The site on this bacterial NifU family protein posed a problem of mixed chemistry. Its helices placed valine, isoleucine, leucine and glycine beside an aspartate, a histidine and several arginines, so a binder had to cover nonpolar surface without stranding charged groups away from water. The binder was a nanobody, numbered here sequentially rather than by an antibody scheme. All structures were predicted, and every verdict on binding was computed from them rather than measured.

Target sequence: MAGYKGPLVKPEVKALDAGEVQGVDRELIAKVLEVLDRDVRPGLKRDGGDIQVLAVEEGVVKVKMAGACFGCGAQKRTVEDGIKNHLMRLIPEIKGVEDHTLNIPA

Starting nanobody, the first parent sequence: QVQLQESGGGTVQPGGSLKLSCSAAPEYSSSLDVMGWFRQAPGQEREFVAGILLFFGTPYYADSVKGRFTISRDNAMNAVYLQMNSVKAEDTAVYYCAASDYPGKYWSEKDFNYWGQGTQVTVSS

This is the structural model for those sequences.
């Protein structure tokens, strides 16, 4: 299941909206969304991608990412690590970032 | 203890262009999150000009230079550049490259840990 250019269903990525993010700590969610919108999304959009936050639970930000390199494990993993490091440095409560882009076939 | 090296300063006529460069030694490049430029005219406080997040490439500009200056990065060269177009007399200052291993929120002098020695830009007829 290499899948990079196959019949993969690309994820739809929406504008960041706090009301659609799962999690109980609404202030933390707002901080995460603010940082991503300010620092991360402009660069991702310039490269043909974007990011959506699905949940912030127990310090873990669960995301869905899309872009020209979607399904391209190395580039996506590098971007995920960069986002994790950026968020953890700016928001002490953040412990990690998980990519939950679930449209890649097994 | 990051070593920053600026270059490109000099004299330019009003309306002209100048390109500043700043590089960090290769052993520091993986530890930096942000680089940017500040400037200081005689008798003034050091003010933010432009900055860029090294990983994401996201640029930021002071209102006074927006549309005239462009910051860019070259990760292969461990460098950032400030392209100054349509320069004005008010752009005359010592320009300092600055860097941090912490991205900061406010783009203020206090958000930057490492500083170059400065390069003079003079806009005169």
């Amino acid at each position: 299941m290499a899948g990079y250019k196959g019949p993969l269903v690309k994820p739809e990525v929406k504008a960041l909206d706090a009301g659609e993010v799962q999690g109980v700590d609404r202030e933390l969610i707002a901080k995460v969304l603010e940082v991503l919108d300010r620092d991360v999304r402009p660069g991702l959009k310039r490269d043909g991608g974007d990011i959506q936050v699905l949940a912030v639970e127990e310090g873990v930000v669960k995301v869905k990412m899309a872009g020209a390199c979607f399904g391209c494990g190395a580039q996506k993993r590098t971007v995920e690590d960069g986002i994790k490091n950026h968020l953890m440095r700016l928001i002490p409560e953040i412990k990690g970032v998980e990519d939950h882009t679930l449209n890649i076939p097994a | 203890q990051v070593q920053l090296q600026e270059s490109g300063g000099g004299t330019v006529q009003p309306g002209g262009s100048l390109k500043l460069s700043c590089s960090a030694a290769p052993e520091y490049s993986s530890s930096l999150d942000v680089m940017g430029w500040f400037r200081q005219a005689p008798g003034q406080e050091r003010e933010f000009v432009a900055g860029i997040l090294l990983f994401f490439g996201t640029p930021y500009y002071a209102d006074s230079v927006k549309g005239r200056f462009t910051i860019s990065r070259d990760n292969a060269m461990n460098a950032v550049y400030l392209q100054m177009n349509s320069v004005k007399a008010e752009d005359t200052a010592v320009y300092y490259c600055a860097a941090s291993d912490y991205p900061g929120k406010y783009w203020s002098e206090k958000d930057f840990n490492y500083w170059g020695q400065g390069t003079q830009v003079t806009v005169s007829s």

## Mutant 1: F56Y/P59G

In the binder's CDR2, F56 lay against target V40, G82, I83 and H86, and its backbone hydrogen-bonded to target R46, which binder P59 grazed. Predicted affinity decreased sharply, and both mutations were discarded. No reliable complex emerged. The added hydroxyl may have been costly to bury, although a loop loosened by glycine could also have contributed.

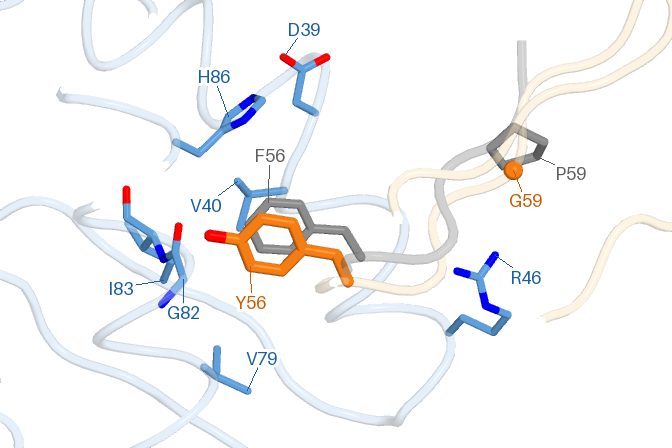
F56Y/P59G, with old side chains gray and new ones orange, near target D39, V40, R46, I83 and H86 in blue. Dashes in these pictures mark polar contacts in a single prediction; only those that persist from model to model count as bonds in the text.

## Mutant 2: D33Q/P59T/Y102A

D33 in CDR1 formed a salt bridge with target R89, while Y102 in CDR3 leaned on that arginine and hydrogen-bonded to its backbone. Binder P59 brushed target R46. The mutant came out ahead in the prediction and became the parent sequence. Its Q33 and A102 only skimmed R89, T59 had no lasting contact, and L53 gained packing against target H86. Releasing R89 may have let the binder settle differently, but no single mutation could be credited.

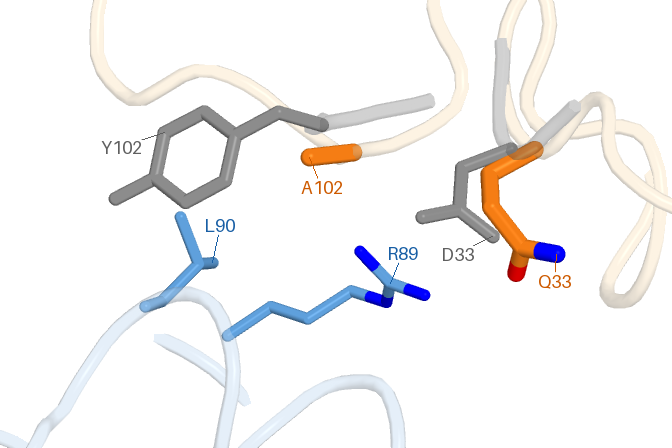
Y102A and D33Q beside target R89 and L90.

## Mutant 3: Q33G/F56Y

Binder Q33 lay at the edge of target R89, and F56 covered the patch formed by target V40, G82, I83 and H86. The pair was far inferior by the score and could not be placed with confidence. Suspicion again fell on tyrosine, though the glycine was not tested separately.

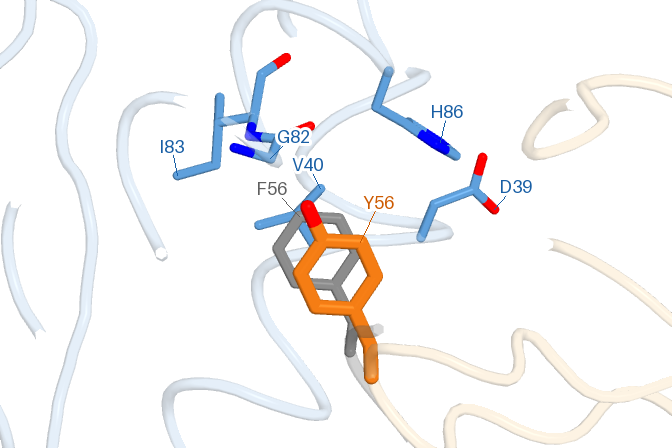
F56Y among target V40, G82, I83 and H86.

## Mutant 4: F55I/P103F

F55 in CDR2 rested on target T78, V79 and G82, and P103 in CDR3 on target H86, R89 and L90. Predicted binding was essentially unchanged, so the parent sequence stayed. Isoleucine retained T78 and V79, and the new phenylalanine only H86. Binder L53 lost target H86, but binder R73 gained a salt bridge to target D47, and A102 met target R89. Gains and losses may have cancelled.

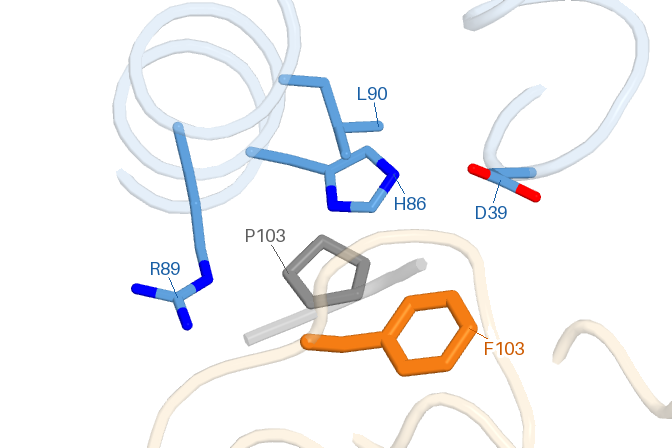
P103F near target H86, R89 and L90.

## Mutant 5: Y60T

Y60 in CDR2 hydrogen-bonded to target D39 and the backbone of target R38. With threonine, predicted affinity decreased. T60 found no stable partner, and binder L53 parted from target H86. The short side chain probably could not span the gap that the ring had bridged.

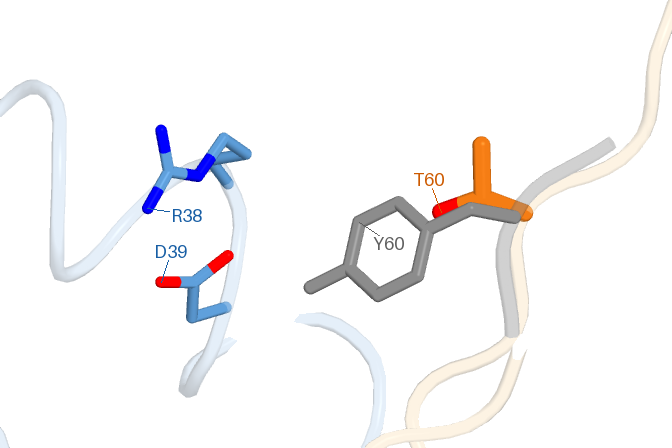
Y60T with target R38 and D39.

## Mutant 6: Q33W/F55T/Y60W

Binder Q33 grazed target R89, F55 covered target T78, V79 and G82, and Y60 bonded to target R38 and D39. This combination fell behind in the prediction. W33 gained packing against target N85 and H86, but T55 scarcely reached G82 and W60 made no steady contact. The losses in CDR2 plausibly outweighed the gain in CDR1.

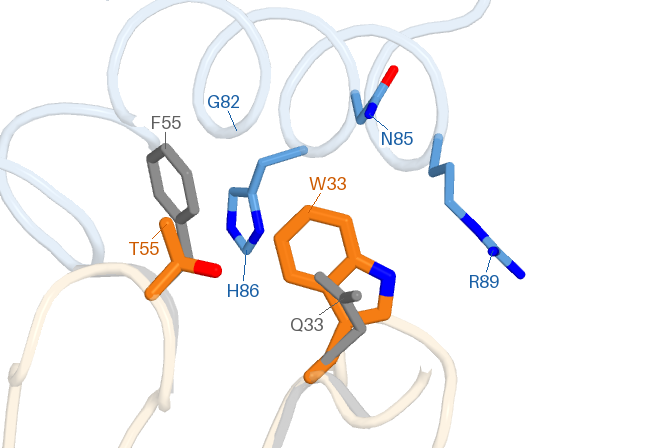
Q33W/F55T near target G82, N85, H86 and R89, with the old binder overlaid on the new pose.

## Mutant 7: L53E

L53 in CDR2 sat against target D39 and H86. Predicted binding was greatly reduced by glutamate, and no credible pose remained. A carboxylate here would probably have been partly stripped of water and repelled by D39, penalties that neutral leucine avoided.

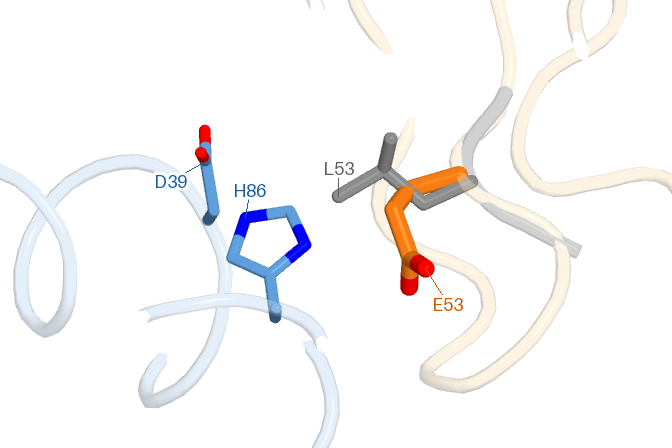
L53E laid onto the earlier pose beside target D39 and H86.

## Mutant 8: F56R

Arginine replaced the binder ring that covered target V40, G82, I83 and H86. The mutant came out far behind in the prediction, with no dependable placement. This largely nonpolar patch presumably offered too little to repay the dehydration of a charged guanidinium group.

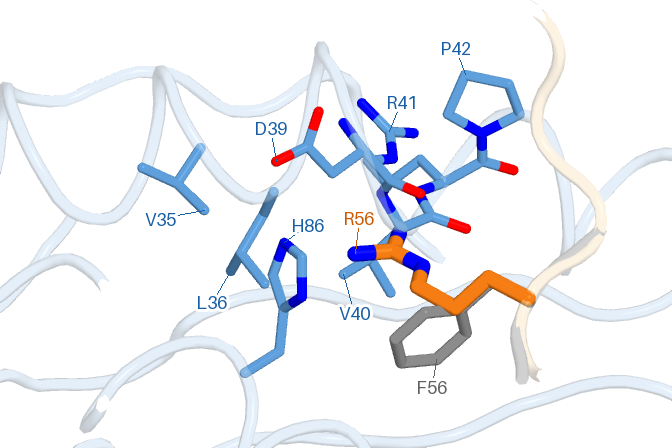
F56R laid onto the earlier pose near target D39, V40 and H86.

## Mutant 9: Q33E/T58I

T58 in CDR2 nestled against target D39 and P42 and hydrogen-bonded to the D39 backbone, while binder Q33 lightly touched target R89. Predicted affinity decreased steeply, and the new contacts were uncertain. Isoleucine kept threonine's branching but lacked its hydroxyl, a plausible cause that could not be separated from the added charge at position 33.

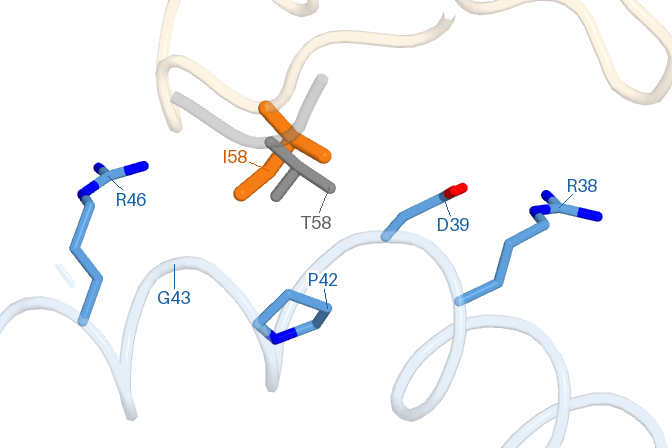
T58I beside target D39, P42 and G43.

## Mutant 10: G57L/T58F/D101E

The backbone of G57 in CDR2 hydrogen-bonded to target R46, and T58 engaged target D39 and P42. D101 in CDR3 had no regular partner. By the score, the mutant was greatly inferior. Its pose was unresolved, but bulky side chains at adjacent positions may have crowded a loop that ran close to the target helix.

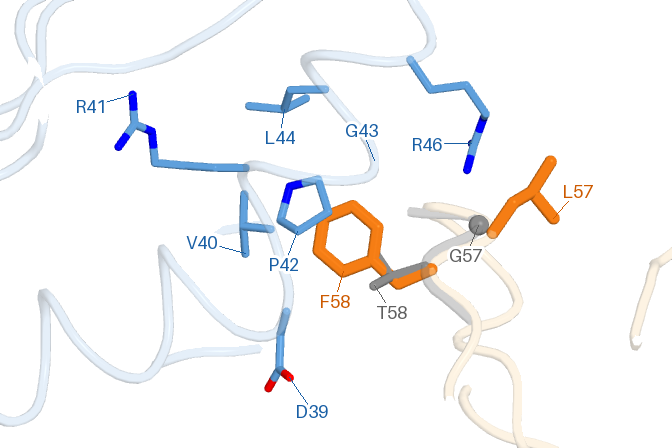
G57L/T58F laid onto the earlier pose near target D39, P42, G43 and R46.

## Mutant 11: F56N

Binder F56, seated on target V40, G82, I83 and H86, became a small, neutral amide. Predicted binding was severely reduced, and no trustworthy complex was found. Since asparagine fared as arginine had, the likely common cause was the exchange of a hydrophobic ring for a polar group, charged or not.

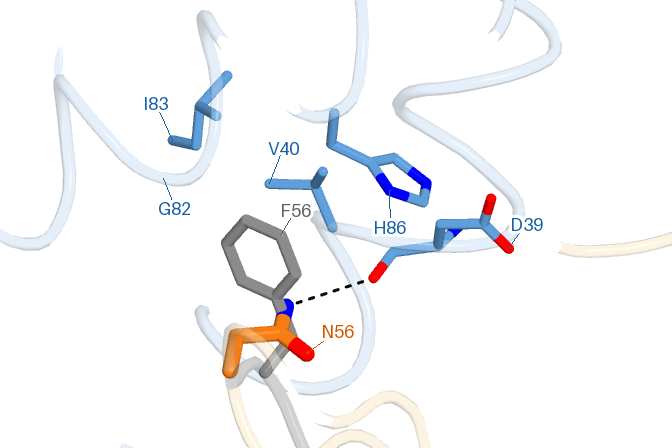
F56N among target V40, G82, I83 and H86.

## Mutant 12: F56Y/T58S

One mutation added a hydroxyl to binder F56 on the nonpolar patch, and the other removed a methyl from T58 beside target D39 and P42. Together they finished far behind in the prediction, without a settled pose. Serine could in principle have kept the hydrogen bond, which pointed toward tyrosine, though lost methyl packing might also have mattered.

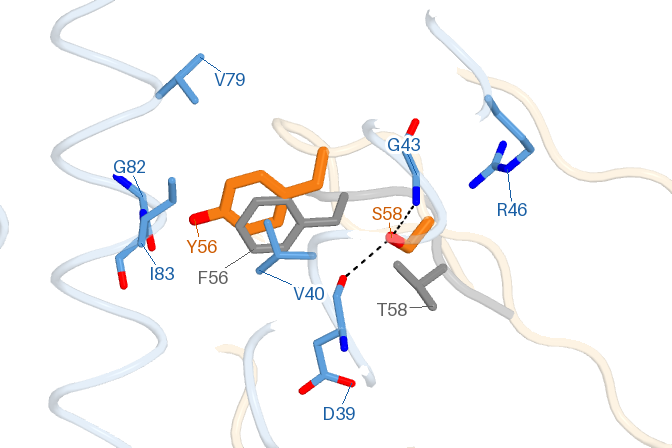
F56Y/T58S near target D39, V40, G43 and I83.

## Mutant 13: D101S

Binder D101 had no persistent contact with the target. Serine left predicted affinity about level and was not adopted. It only brushed target R89, suggesting that the side chain at this position contributed little.

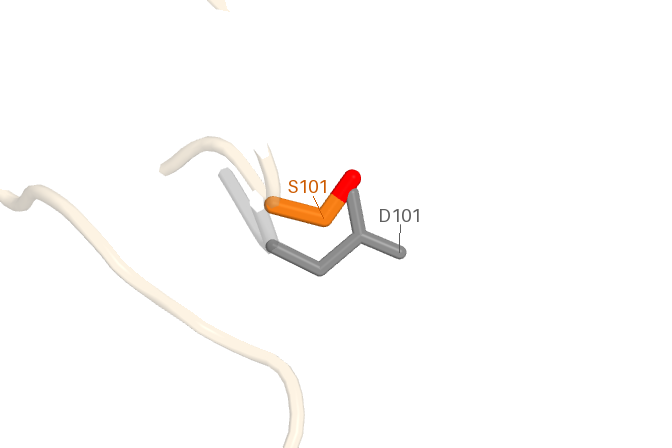
D101S, with no target residue near enough to be drawn.

## Mutant 14: Y60F

This mutation removed the hydroxyl from binder Y60, the hydrogen-bonding partner of target R38 and D39. The mutant roughly tied by the score, and tyrosine was retained. F60 lost the hydrogen bonds but packed against R38. Given that threonine and tryptophan had both lost contact, a ring of the appropriate size seemed more important than the hydroxyl.

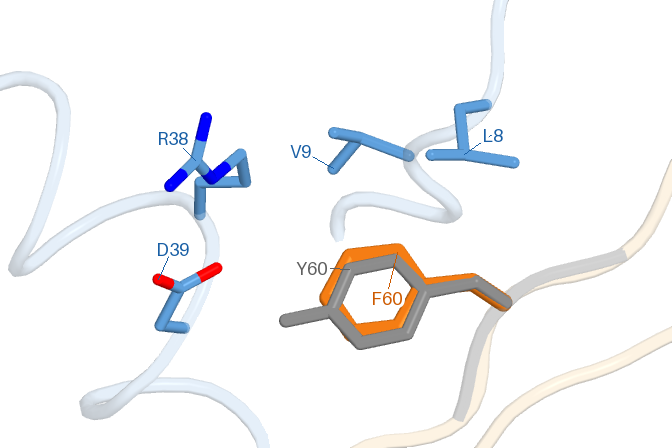
Y60F near target V9, R38 and D39, with the old binder overlaid on the new pose.

## Mutant 15: G104P

G104 in CDR3 made glancing contact with target R38 and L90. Predicted affinity increased, and proline entered the parent sequence. The backbone of P104 now hydrogen-bonded to R38. Replacing flexible glycine with a constrained ring probably held the loop in a shape suited to that bond.

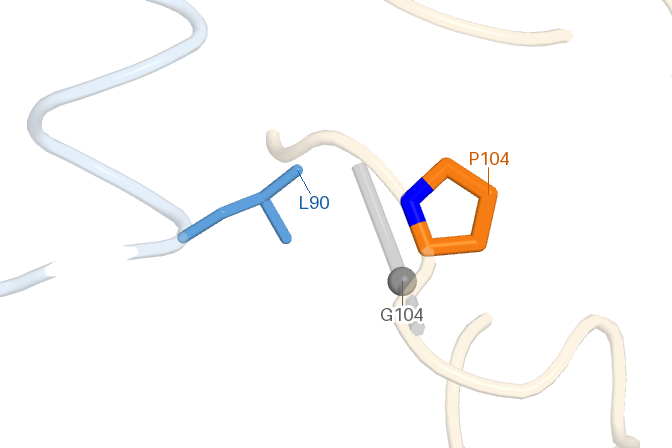
G104P beside target L90.

## Mutant 16: P103L

Binder P103 lay across target H86, R89 and L90. Leucine proved inferior by the score. It touched the same residues, while binder Q33 gained packing on R89 and L53 lost H86. These contacts did not readily explain the decline, particularly as phenylalanine had been tolerated here alongside F55I.

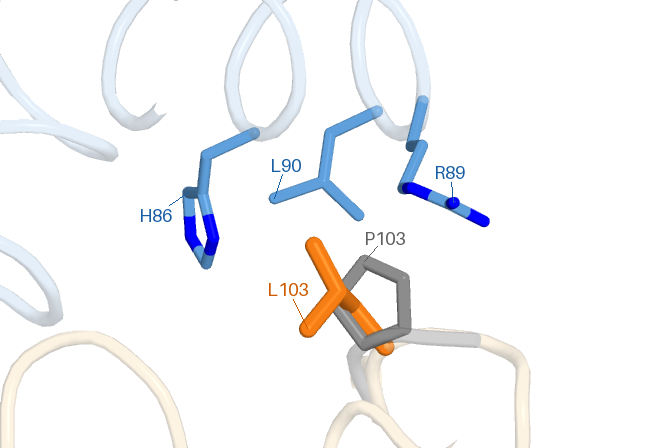
P103L against target H86, R89 and L90, with the old binder overlaid on the new pose.

## Mutant 17: L53E/T58S

Binder L53 contacted target D39 and H86, and T58 held target D39 and P42. A large decrease in predicted affinity followed, leaving no reliable pose. L53E alone had done the same, so an acid beside D39 was a sufficient likely cause, and the effect of serine remained unknown.

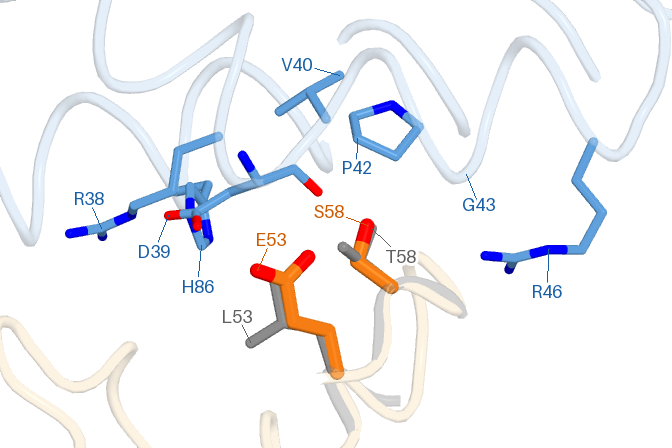
L53E/T58S laid onto the earlier pose near target D39, P42 and H86.

## Mutant 18: V34A/K105R

V34 in CDR1 had no steady target contact. K105 in CDR3 rested on target L90 and hydrogen-bonded through its backbone to target R38. Predicted binding improved, and both mutations were carried forward. R105 preserved those interactions and added a hydrogen bond to the L90 backbone, while A34 remained uninvolved. Arginine's longer reach offered a likely explanation, although an indirect effect of alanine could not be excluded.

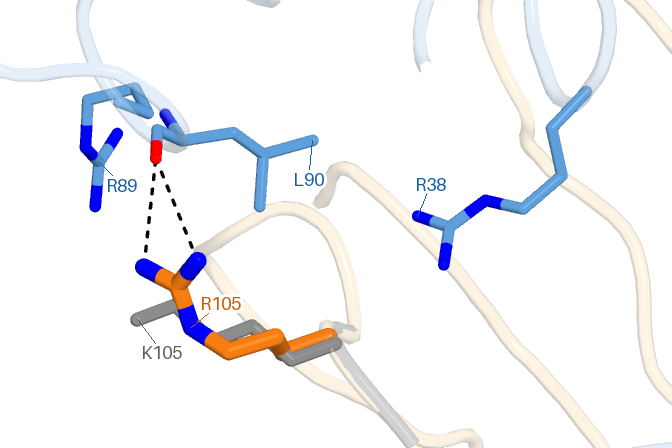
K105R near target R38, R89 and L90, with the old binder overlaid on the new pose.

## Mutant 19: F56Y/P103L/Y106N

Binder F56 covered target V40, I83 and H86, P103 met target H86, R89 and L90, and Y106 in CDR3 skimmed the target loop at G3, Y4 and K5. The mutant trailed far behind in the prediction and lacked a convincing pose. P103L had already been unfavorable alone and every mutant containing F56Y had fared badly, so the role of Y106N could not be judged.

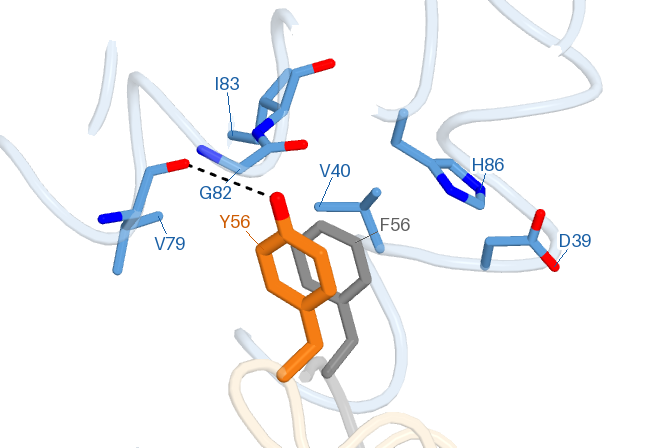
F56Y near target V40, V79, I83 and H86.

## The resulting design

The best design combined D33Q/V34A/P59T/Y102A/G104P/K105R. It was far superior to the starting nanobody by the score, and its interface was predicted with confidence.

Final sequence: QVQLQESGGGTVQPGGSLKLSCSAAPEYSSSLQAMGWFRQAPGQEREFVAGILLFFGTTYYADSVKGRFTISRDNAMNAVYLQMNSVKAEDTAVYYCAASDAPPRYWSEKDFNYWGQGTQVTVSS

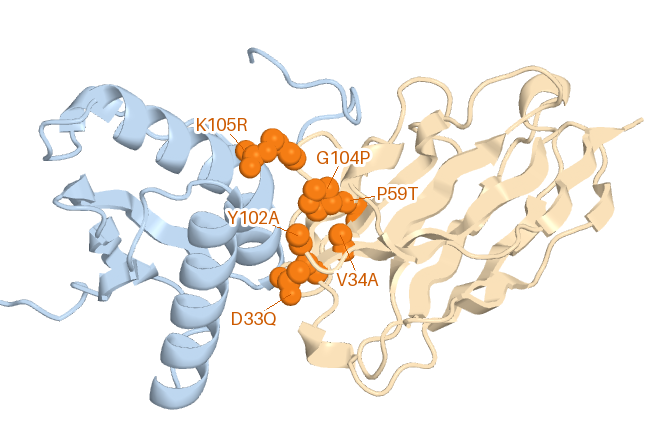
The final complex, with the target pale blue, the binder pale orange and side chains that differ from the start as orange spheres.

The predictions favored a CDR2 that met the target helices with uncharged side chains: F56 on target V40, I83 and H86, L53 against target D39 and H86, and F55 on target T78, V79 and G82, where isoleucine appeared tolerable. They also favored retaining compact G57 and T58, hydrogen-bonded to target R46 and D39 respectively, and tyrosine or phenylalanine at position 60.

In CDR3, the preference was for prolines at 103 and 104 and, in company with A34, arginine at 105. This stretch combined packing on target H86, R89 and L90 with backbone hydrogen bonds to target R38. The original salt bridge to R89 appeared dispensable, and binder Q33 ended up hydrogen-bonded to target N85. The predictions disfavored polar groups at binder position 56, an acid at 53, threonine at 60, leucine at 103, and combinations that put bulky hydrophobic residues at 57 or 58.